Designing a small protein binder for an IS200-like transposase domain

The site on this target, a transposase IS200-like domain-containing protein, posed a mixed chemical problem. It offered a strand whose backbone could take hydrogen bonds, next to a broad surface of aromatic and aliphatic side chains interspersed with histidines and glutamates. A binder had to cover the oily parts without leaving polar groups buried and unpartnered. Every structure and every effect on binding described here was predicted by computation, and none was measured.

Target sequence: MANTYNQIHIQFVFAVKHRNGLIHTTFKEELYKYIAGIIKFHNHKLLAINGMPDHLHILIGMRPTQSISDLMQDIKGSSSKWINQKKFLKVKFEWQEGYGAFSYSKSQVNIVVDYIKNQEQHHANKTFQEEYLEFLKIFEVEYDARYIFKEPA

Starting binder sequence: ELRIVGDGSEEDREDVAEILTNLKRTGASKEELKEAFKYFVKKGVNSFLMMIVIWTIRMLLDQ

Here is the predicted structure of the unmutated complex.
């Protein structure tokens, strides 16, 4: 059996339910360490983890020993349970259903690692709504501020 | 390659994944990124999908 598997490089992105900004700086490092422990337990390689109060990005060198869906179910299920058990919050913590998964070539890994690690420097704790408004301005897209965040069509 | 899993419209998830993957592969111009963003705003994709769109376009603009 060859022990030189080519790792698959996958970035996961997932968000707190309702986009609530519940991942406070008071416990986010503990949360990152907890997730890192899950990834290490499955013998995958954590390459980067960072996020904002309402969502998280994780880049993994993933071994082909389990499906992406099984890994994400374990990470999301275990971490939400752990957050609630530790009583970090006054309300129940839940992840939004779903995730995005980006695959990258080995040559792209370092650029993506740097971008994930420096995300806060680039965007200075902007909310999703502030980033969305910024994009509407940058791209000169007409909108009605009264309705843009009410409900997607 | 981007794959999106979750509840909601499968059409919207596939649409976002396909368009963003093509933008990343082709080295999209600012004009192409603008058109993709306008398309998803008009289509009214949910906030989770729009988060993925914005993050991806931002990363492409910063490169």
């Amino acid at each position: 059996m060859a022990n030189t598997y080519n790792q698959i490089h996958i970035q996961f992105v997932f968000a707190v339910k309702h986009r609530n900004g519940l991942i406070h700086t008071t416990f986010k490092e503990e949360l990152y360490k907890y997730i890192a422990g899950i990834i290490k337990f499955h013998n995958h390689k954590l390459l980067a983890i960072n996020g904002m109060p309402d969502h998280l990005h994780i880049l993994i060198g993933m071994r082909p020993t389990q499906s992406i869906s099984d890994l994400m179910q374990d990470i999301k299920g275990s971490s939400s349970k752990w957050i609630n058990q530790k009583k970090f919050l006054k309300v129940k913590f839940e992840w939004q259903e779903g995730y995005g998964a980006f695959s990258y070539s080995k040559s792209q890994v370092n650029i993506v690692v740097d971008y994930i690690k420096n995300q806060e420097q680039h965007h200075a704790n902007k909310t999703f709504q502030e980033e969305y408004l910024e994009f509407l301005k940058i791209f000169e897209v007409e909108y009605d501020a009264r309705y843009i965040f009410k409900e997607p069509a | 390659e981007l794959r999106i899993v979750g509840d909601g419209s499968e059409e919207d998830r596939e649409d976002v994944a396909e368009i963003l993957t093509n933008l990343k592969r082709t080295g999209a111009s600012k004009e192409e990124l603008k058109e993709a963003f306008k398309y998803f705003v008009k289509k009214g994709v949910n906030s989770f999908l729009m988060m993925i769109v914005i993050w991806t376009i931002r990363m492409l603009l910063d490169q």

The 63-residue binder began with a strand that paired with the target's backbone at Tyr99, Ala101 and Ser103. Its third helix lay across the site, with Phe48, Met51 and Trp55 facing the target, while Phe37 on its second helix met target residues including Tyr132, Phe135 and Phe139. Each trial edited the best design so far, called the baseline, and was compared with it.

Trial 1 made the edit Leu2Phe in the binder's strand, and predicted binding was reduced. Leucine had rested against the target's Gly100 and Phe102, whereas phenylalanine touched only Phe102. The binder's Trp55 also lost its contact with Phe102. A rigid ring probably fitted this shared space less well than the smaller, branched leucine, and the edit was dropped.

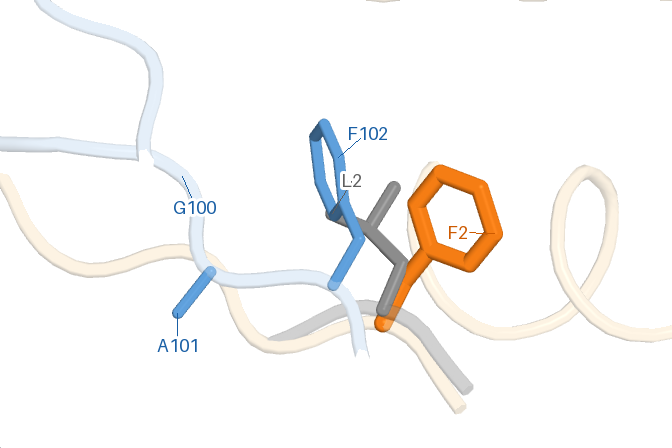
Leu2Phe beside the target's Gly100, Ala101 and Phe102, with the old side chain in gray, the new one in orange and target residues in blue. In every panel, a dashed line is a polar contact in that particular model; the discussion ignores those that don't recur across predictions.

Trial 2 combined Ile4Thr in the strand with Phe48Lys in the third helix. The modelled interaction got much weaker, and the binder could no longer be placed reliably. Ile4 had only grazed the target, but Phe48 had lain against the target's Ala15, Gly98 and Tyr99. Putting a charge into that largely nonpolar patch was the likelier cause, although the two edits were not tested apart. Neither was kept.

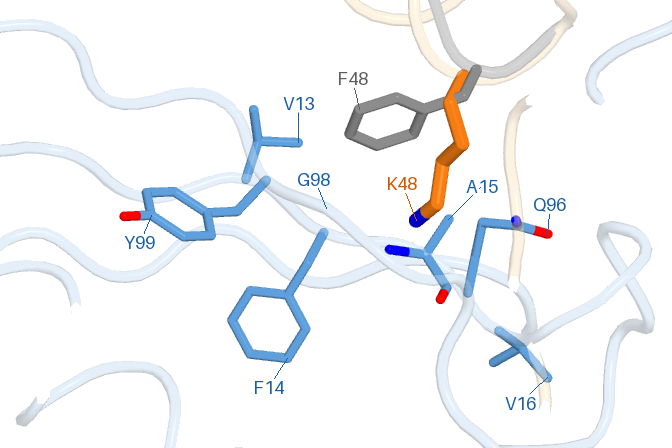
Phe48Lys, with the variant laid onto the earlier design's pose, among target residues including Ala15, Gly98 and Tyr99.

In trial 3, Glu1Ile at the start of the strand came out behind in the prediction. The backbone pairing with the target's Ser103 survived, and a further hydrogen bond to that residue appeared. These contacts did not explain the loss, and Glu1 stayed.

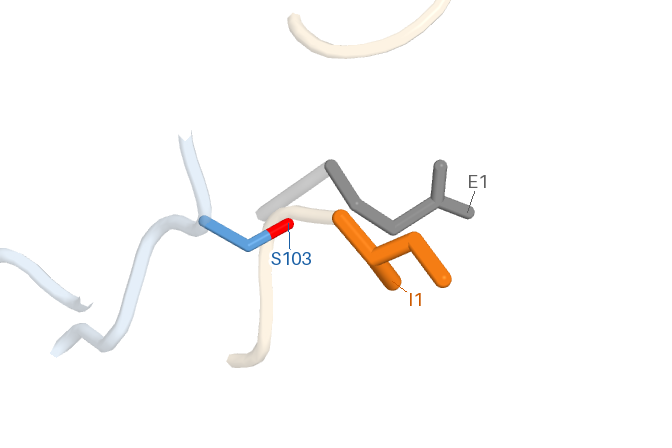
Glu1Ile next to the target's Ser103.

Trial 4 introduced Val5Ala, Met51Glu, Ile52Ala and Asp62Glu, which together were predicted to weaken binding greatly. No dependable binding arrangement remained. In the baseline, Val5 had touched the target's Tyr99, Ile52 the target's Val13, and Asp62 the target's Tyr115, while Met51 had sat among the target's Ala15, His55 and Phe128. The alanines removed nonpolar surface, and glutamate at 51 would have had to give up water to bury its charge. Either could have contributed, and the whole set was discarded.

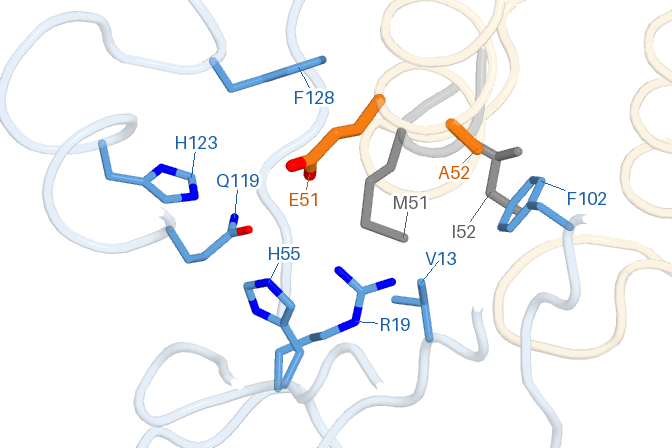
Met51Glu and Ile52Ala with target residues including Val13, His55 and Phe128.

Trial 5 tested Met59Val near the end of the third helix, and the variant was predicted to bind more weakly. Both side chains touched the target's Tyr115, so no lost partner accounted for this. Valine is shorter and branches close to the backbone, which may have suited both the helix and the tyrosine ring less well. The baseline was retained.

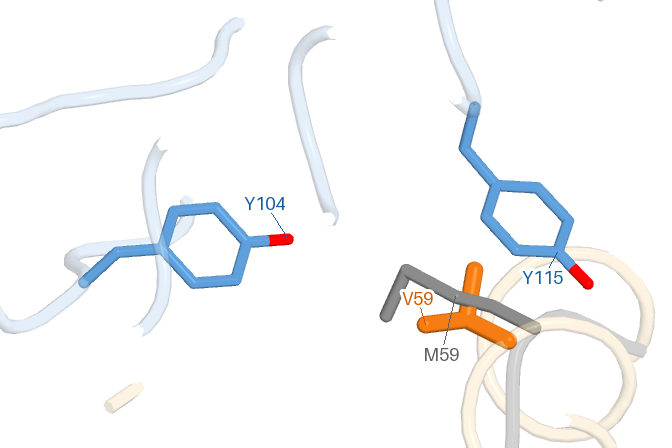
Met59Val near the target's Tyr104 and Tyr115.

Trial 6 changed the same helix with Thr56Leu, Arg58Val, Met59Trp and Leu61Ile, and predicted binding fell. Arg58 had formed a salt bridge with the target's Glu131 and a hydrogen bond with His123, neither of which valine could supply. Leu56 only brushed the target's Phe102, where threonine had packed, and Ile61 had no lasting contact. Trp59 did reach the target's Tyr104 as well as Tyr115, and the binder's Asp62 gained a hydrogen bond to the target's His122. The lost polar contacts may have outweighed these additions, but no edit was isolated, and none was kept.

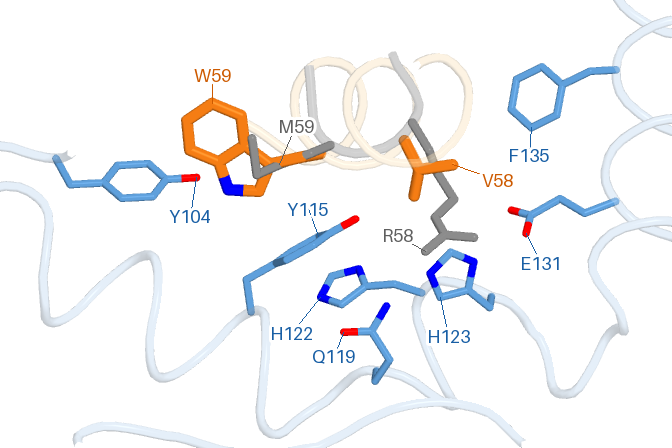
Arg58Val and Met59Trp among target residues including Tyr104, Tyr115, His123 and Glu131.

Trial 7 paired Glu1Met with Met59Lys and left predicted binding essentially unchanged. Position 1 still paired with the backbone of the target's Ser103, and position 59 still lay against the target's Tyr115. Lysine can stand in for methionine in this way because its charge sits at the end of a long hydrocarbon stem. The baseline stayed as it was.

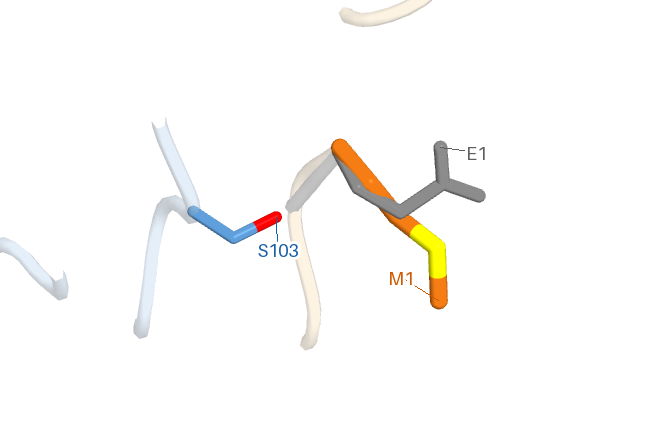
Glu1Met next to the target's Ser103.

With Lys34Arg in the second helix, trial 8 came out about level in the prediction. Arginine packed against the target's Phe139, as lysine had. Elsewhere, the binder's Lys30 and Ile54 picked up contacts with the target's Phe139 and Glu131 respectively, while Arg58 stopped packing against the target's His123. The two long, positive side chains seemed interchangeable here, and the edit was not adopted.

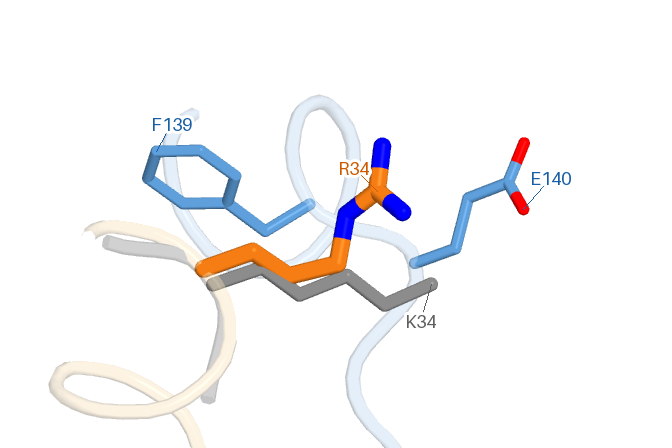
Lys34Arg beside the target's Phe139 and Glu140.

Trial 9 brought together Glu1Met, Lys24Met, Lys34Arg and Val45Ile, and predicted binding was improved. In the first helix, Met24 touched the target's Phe102 in addition to Tyr104, which lysine had already reached. Arg34 added a hydrogen bond to the backbone of the target's Phe139, and Met1 added one to the target's Ser103. Loop position 45 stayed away from the target. An uncharged, flexible side chain beside two aromatic rings made Met24 a plausible contributor, but the gain belonged to the group. All four edits entered the baseline.

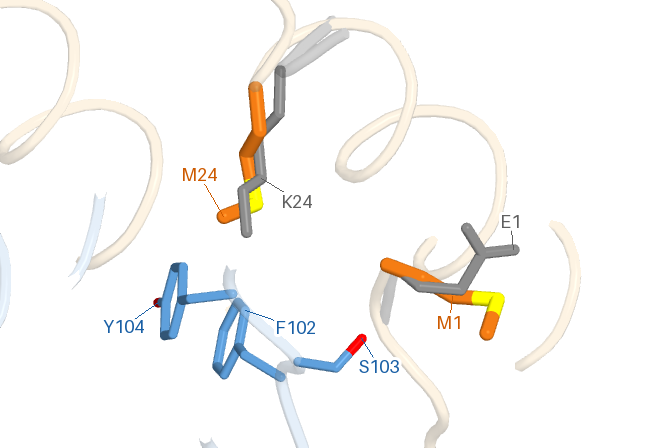
Glu1Met and Lys24Met beside the target's Phe102, Ser103 and Tyr104.

Trial 10 made the strand edit Arg3Lys, with no appreciable change in predicted binding. Either residue held the target's Ala101 through backbone hydrogen bonding, which a similar side chain would be expected to preserve. Small shifts in contacts elsewhere brought no net advantage, so Arg3 remained.

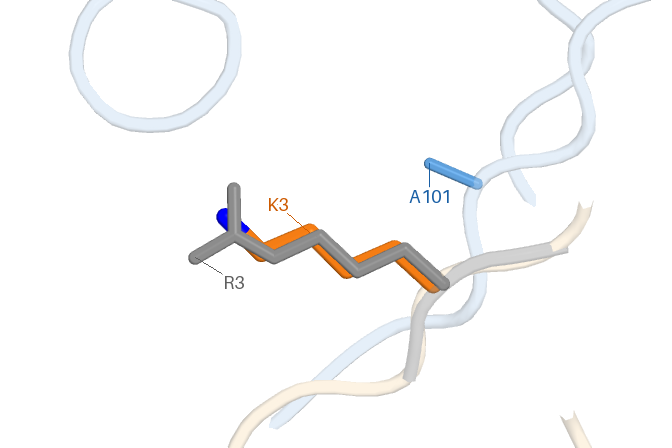
Arg3Lys next to the target's Ala101.

Trial 11 applied Met59Lys alone, and the modelled interaction got stronger. Lysine kept the packing against the target's Tyr115, although a backbone hydrogen bond to that residue and some packing elsewhere disappeared. The contacts therefore did not explain the gain. Possibly a stem that covers the ring, with a tip that tolerates water, suited this position. Lys59 was carried forward. The same edit had made no difference alongside Glu1Met in trial 7, suggesting that its value depended on the surrounding sequence.

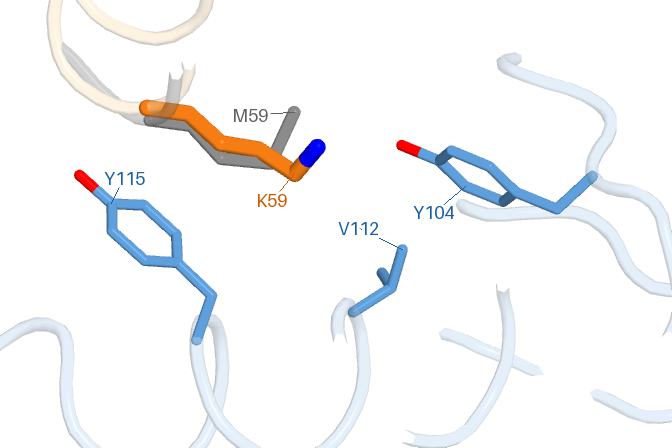
Met59Lys near the target's Tyr104, Val112 and Tyr115.

In trial 12, Met1Gln, Val5Glu, Trp55Phe and Lys59Met came out far behind in the prediction. The strand kept its backbone pairing, and Phe55 touched the same target residues as tryptophan had: Gln11, His57, Phe102 and Tyr115. Phenylalanine lacks the indole NH, however, and the hydrogen bond to the target's His57 vanished. The binder's Phe48 and Ile52 also lost the target's Ala15 and Val13 respectively, and Arg58 lost its salt bridge to the target's Glu134. A smaller ring may have loosened the seating of the helix, but the new charge at 5 and the other edits could have shared the blame. All were rejected.

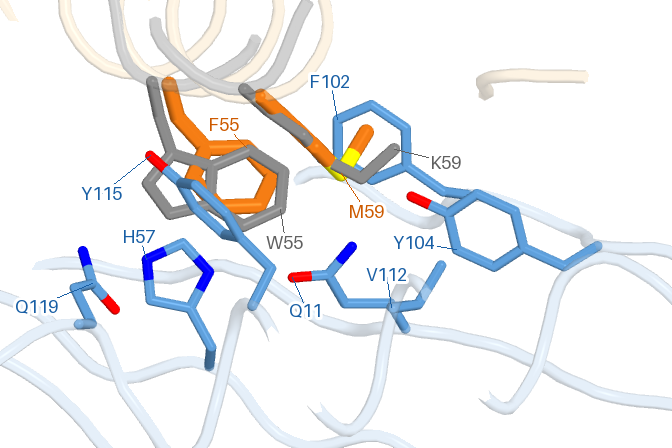
Trp55Phe and Lys59Met among target residues including Gln11, His57, Phe102 and Tyr115.

Trial 13 made the edit Thr21Asn in the first helix, which was predicted to strengthen binding. Neither residue made a stable contact with the target, and the only changes elsewhere were losses, including the hydrogen bond from the binder's Asp62 to the target's His122. The interface offered no explanation, though an effect on the binder's own fold was possible. Asn21 joined the baseline.

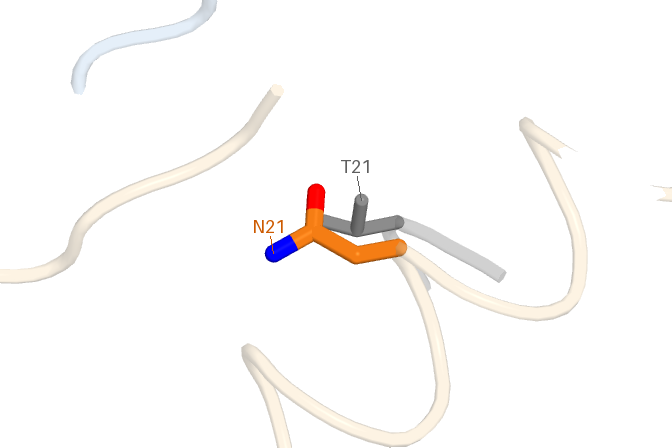
Thr21Asn, with no target residue close enough to be drawn.

Trial 14 tested Lys59Met alone, and predicted binding was reduced. Methionine still lay against the target's Tyr115, but other parts of the helix let go: Ile52 lost the target's Val13, and both Ile54 and Arg58 lost the target's Glu131. Position 59 may thus have influenced how the whole helix sat. The result agreed with trial 11, and lysine stayed.

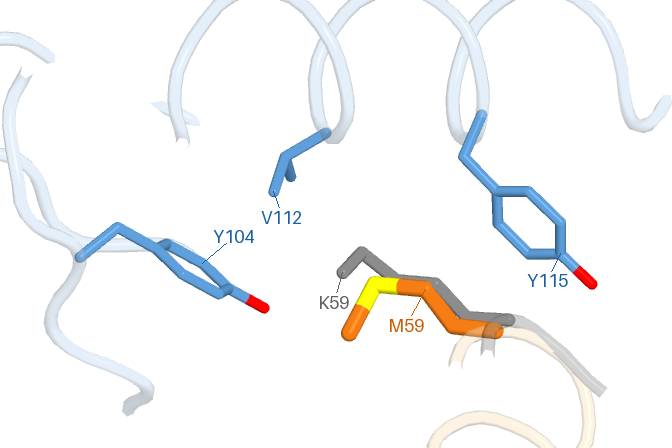
Lys59Met near the target's Tyr104, Val112 and Tyr115.

Trial 15 combined Met1Gln, Asn46Thr, Ser47Arg and Lys59Met, giving a variant predicted to bind much more weakly. At the start of the third helix, Ser47 had hydrogen-bonded to the target's Arg19 and Glu151 and to the backbone of Lys150. Arginine traded those bonds for a salt bridge with Glu151 and additional packing. In the preceding loop, Thr46 lost the contact that asparagine had made with the target's Pro152. A bulky side chain may have disrupted a close polar fit, but Lys59Met was already unfavorable by itself, so the loss could not be assigned to position 47. The baseline held.

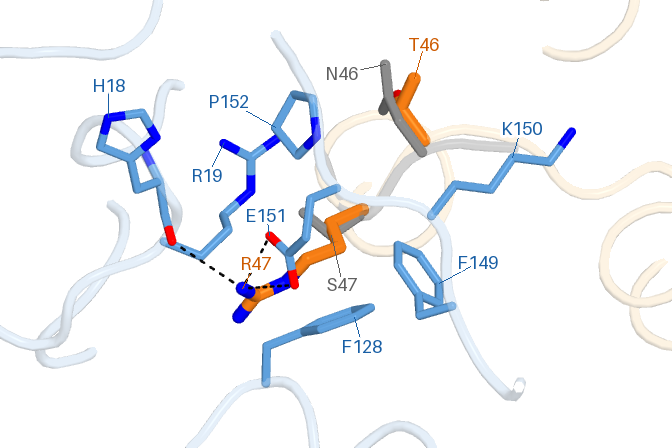
Ser47Arg and Asn46Thr among target residues including Arg19, Phe128, Glu151 and Pro152.

Trial 16 tried Lys30Ile in the second helix, and predicted binding hardly moved. Lysine had rested against the target's Phe139, which the shorter isoleucine only just reached. That contact apparently mattered little, and the edit was not taken up.

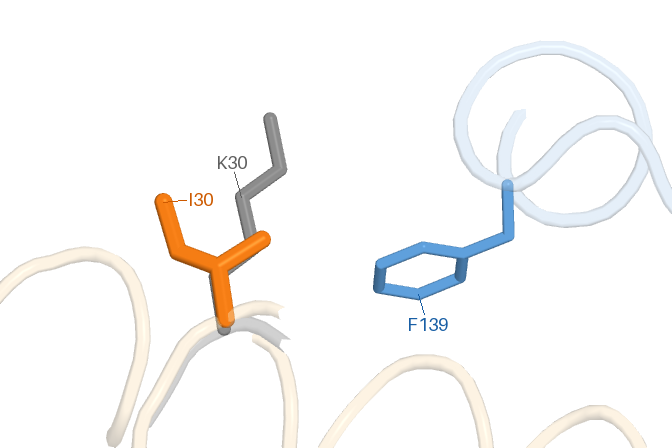
Lys30Ile near the target's Phe139.

Trial 17 paired Asn46Ser with Ile57Val and came out ahead in the prediction. Both smaller residues kept their target partners, Pro152 for Ser46, and Phe135 and Phe139 for Val57. Ser47 gained a backbone hydrogen bond to the target's Glu151, Lys59 gained one to the target's Tyr115, and Leu61 settled against the target's Phe139, which Lys30 left. Trimming the side chains may have let the third helix sit more snugly, though their separate effects were unknown. Both edits were kept.

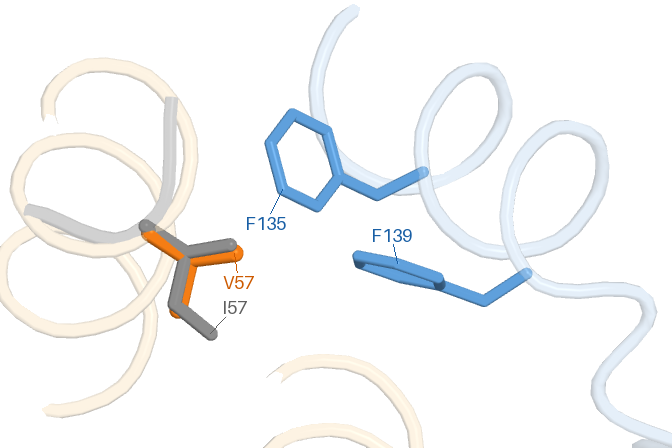
Ile57Val beside the target's Phe135 and Phe139.

That design was the best of the run, with a confidently modelled interface and predicted binding far better than at the start. It carried Glu1Met, Thr21Asn, Lys24Met, Lys34Arg, Val45Ile, Asn46Ser, Ile57Val and Met59Lys.

Final binder sequence: MLRIVGDGSEEDREDVAEILNNLMRTGASKEELREAFKYFVKKGISSFLMMIVIWTVRKLLDQ

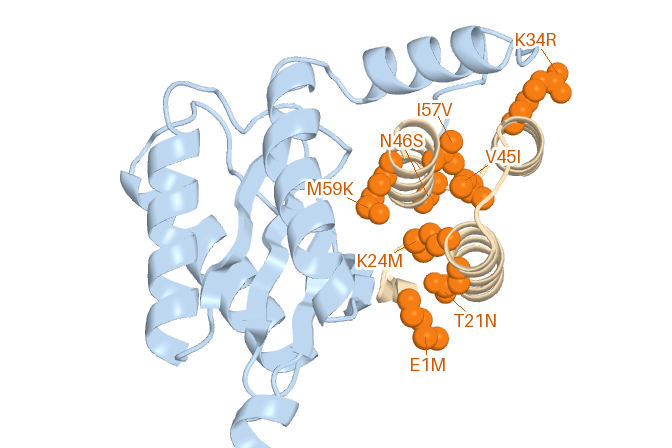
The whole final complex, with the target in pale blue, the binder in pale orange and the side chains that differ from the start as orange spheres.

The predictions favored a binder whose strand paired with the target's Tyr99, Ala101 and Ser103, with leucine rather than phenylalanine at binder position 2. Nonpolar side chains at binder positions 37, 48, 50, 51, 52, 54 and 57 covered the target from Val13 and Ala15 across to Phe128, Tyr132, Phe135 and Phe139. Within that surface, Trp55 supplied both a large ring and a hydrogen bond to the target's His57. Around it, the favored design had a small polar Ser47 by the target's Glu151, a positive Arg58 by the target's Glu131 and Glu134, and lysine at 59 against the target's Tyr115. Met24, Arg34, Ser46 and Val57 were favored only as members of groups, and Asn21 helped for reasons that remained unclear.

The predictions argued against isoleucine at binder position 1, against valine at 59, and against returning that position to methionine. With less certainty, because the edits came in combinations, they also argued against placing charges at 48 or 51, shrinking Ile52 or Trp55, enlarging Ser47, and stripping the charge from Arg58.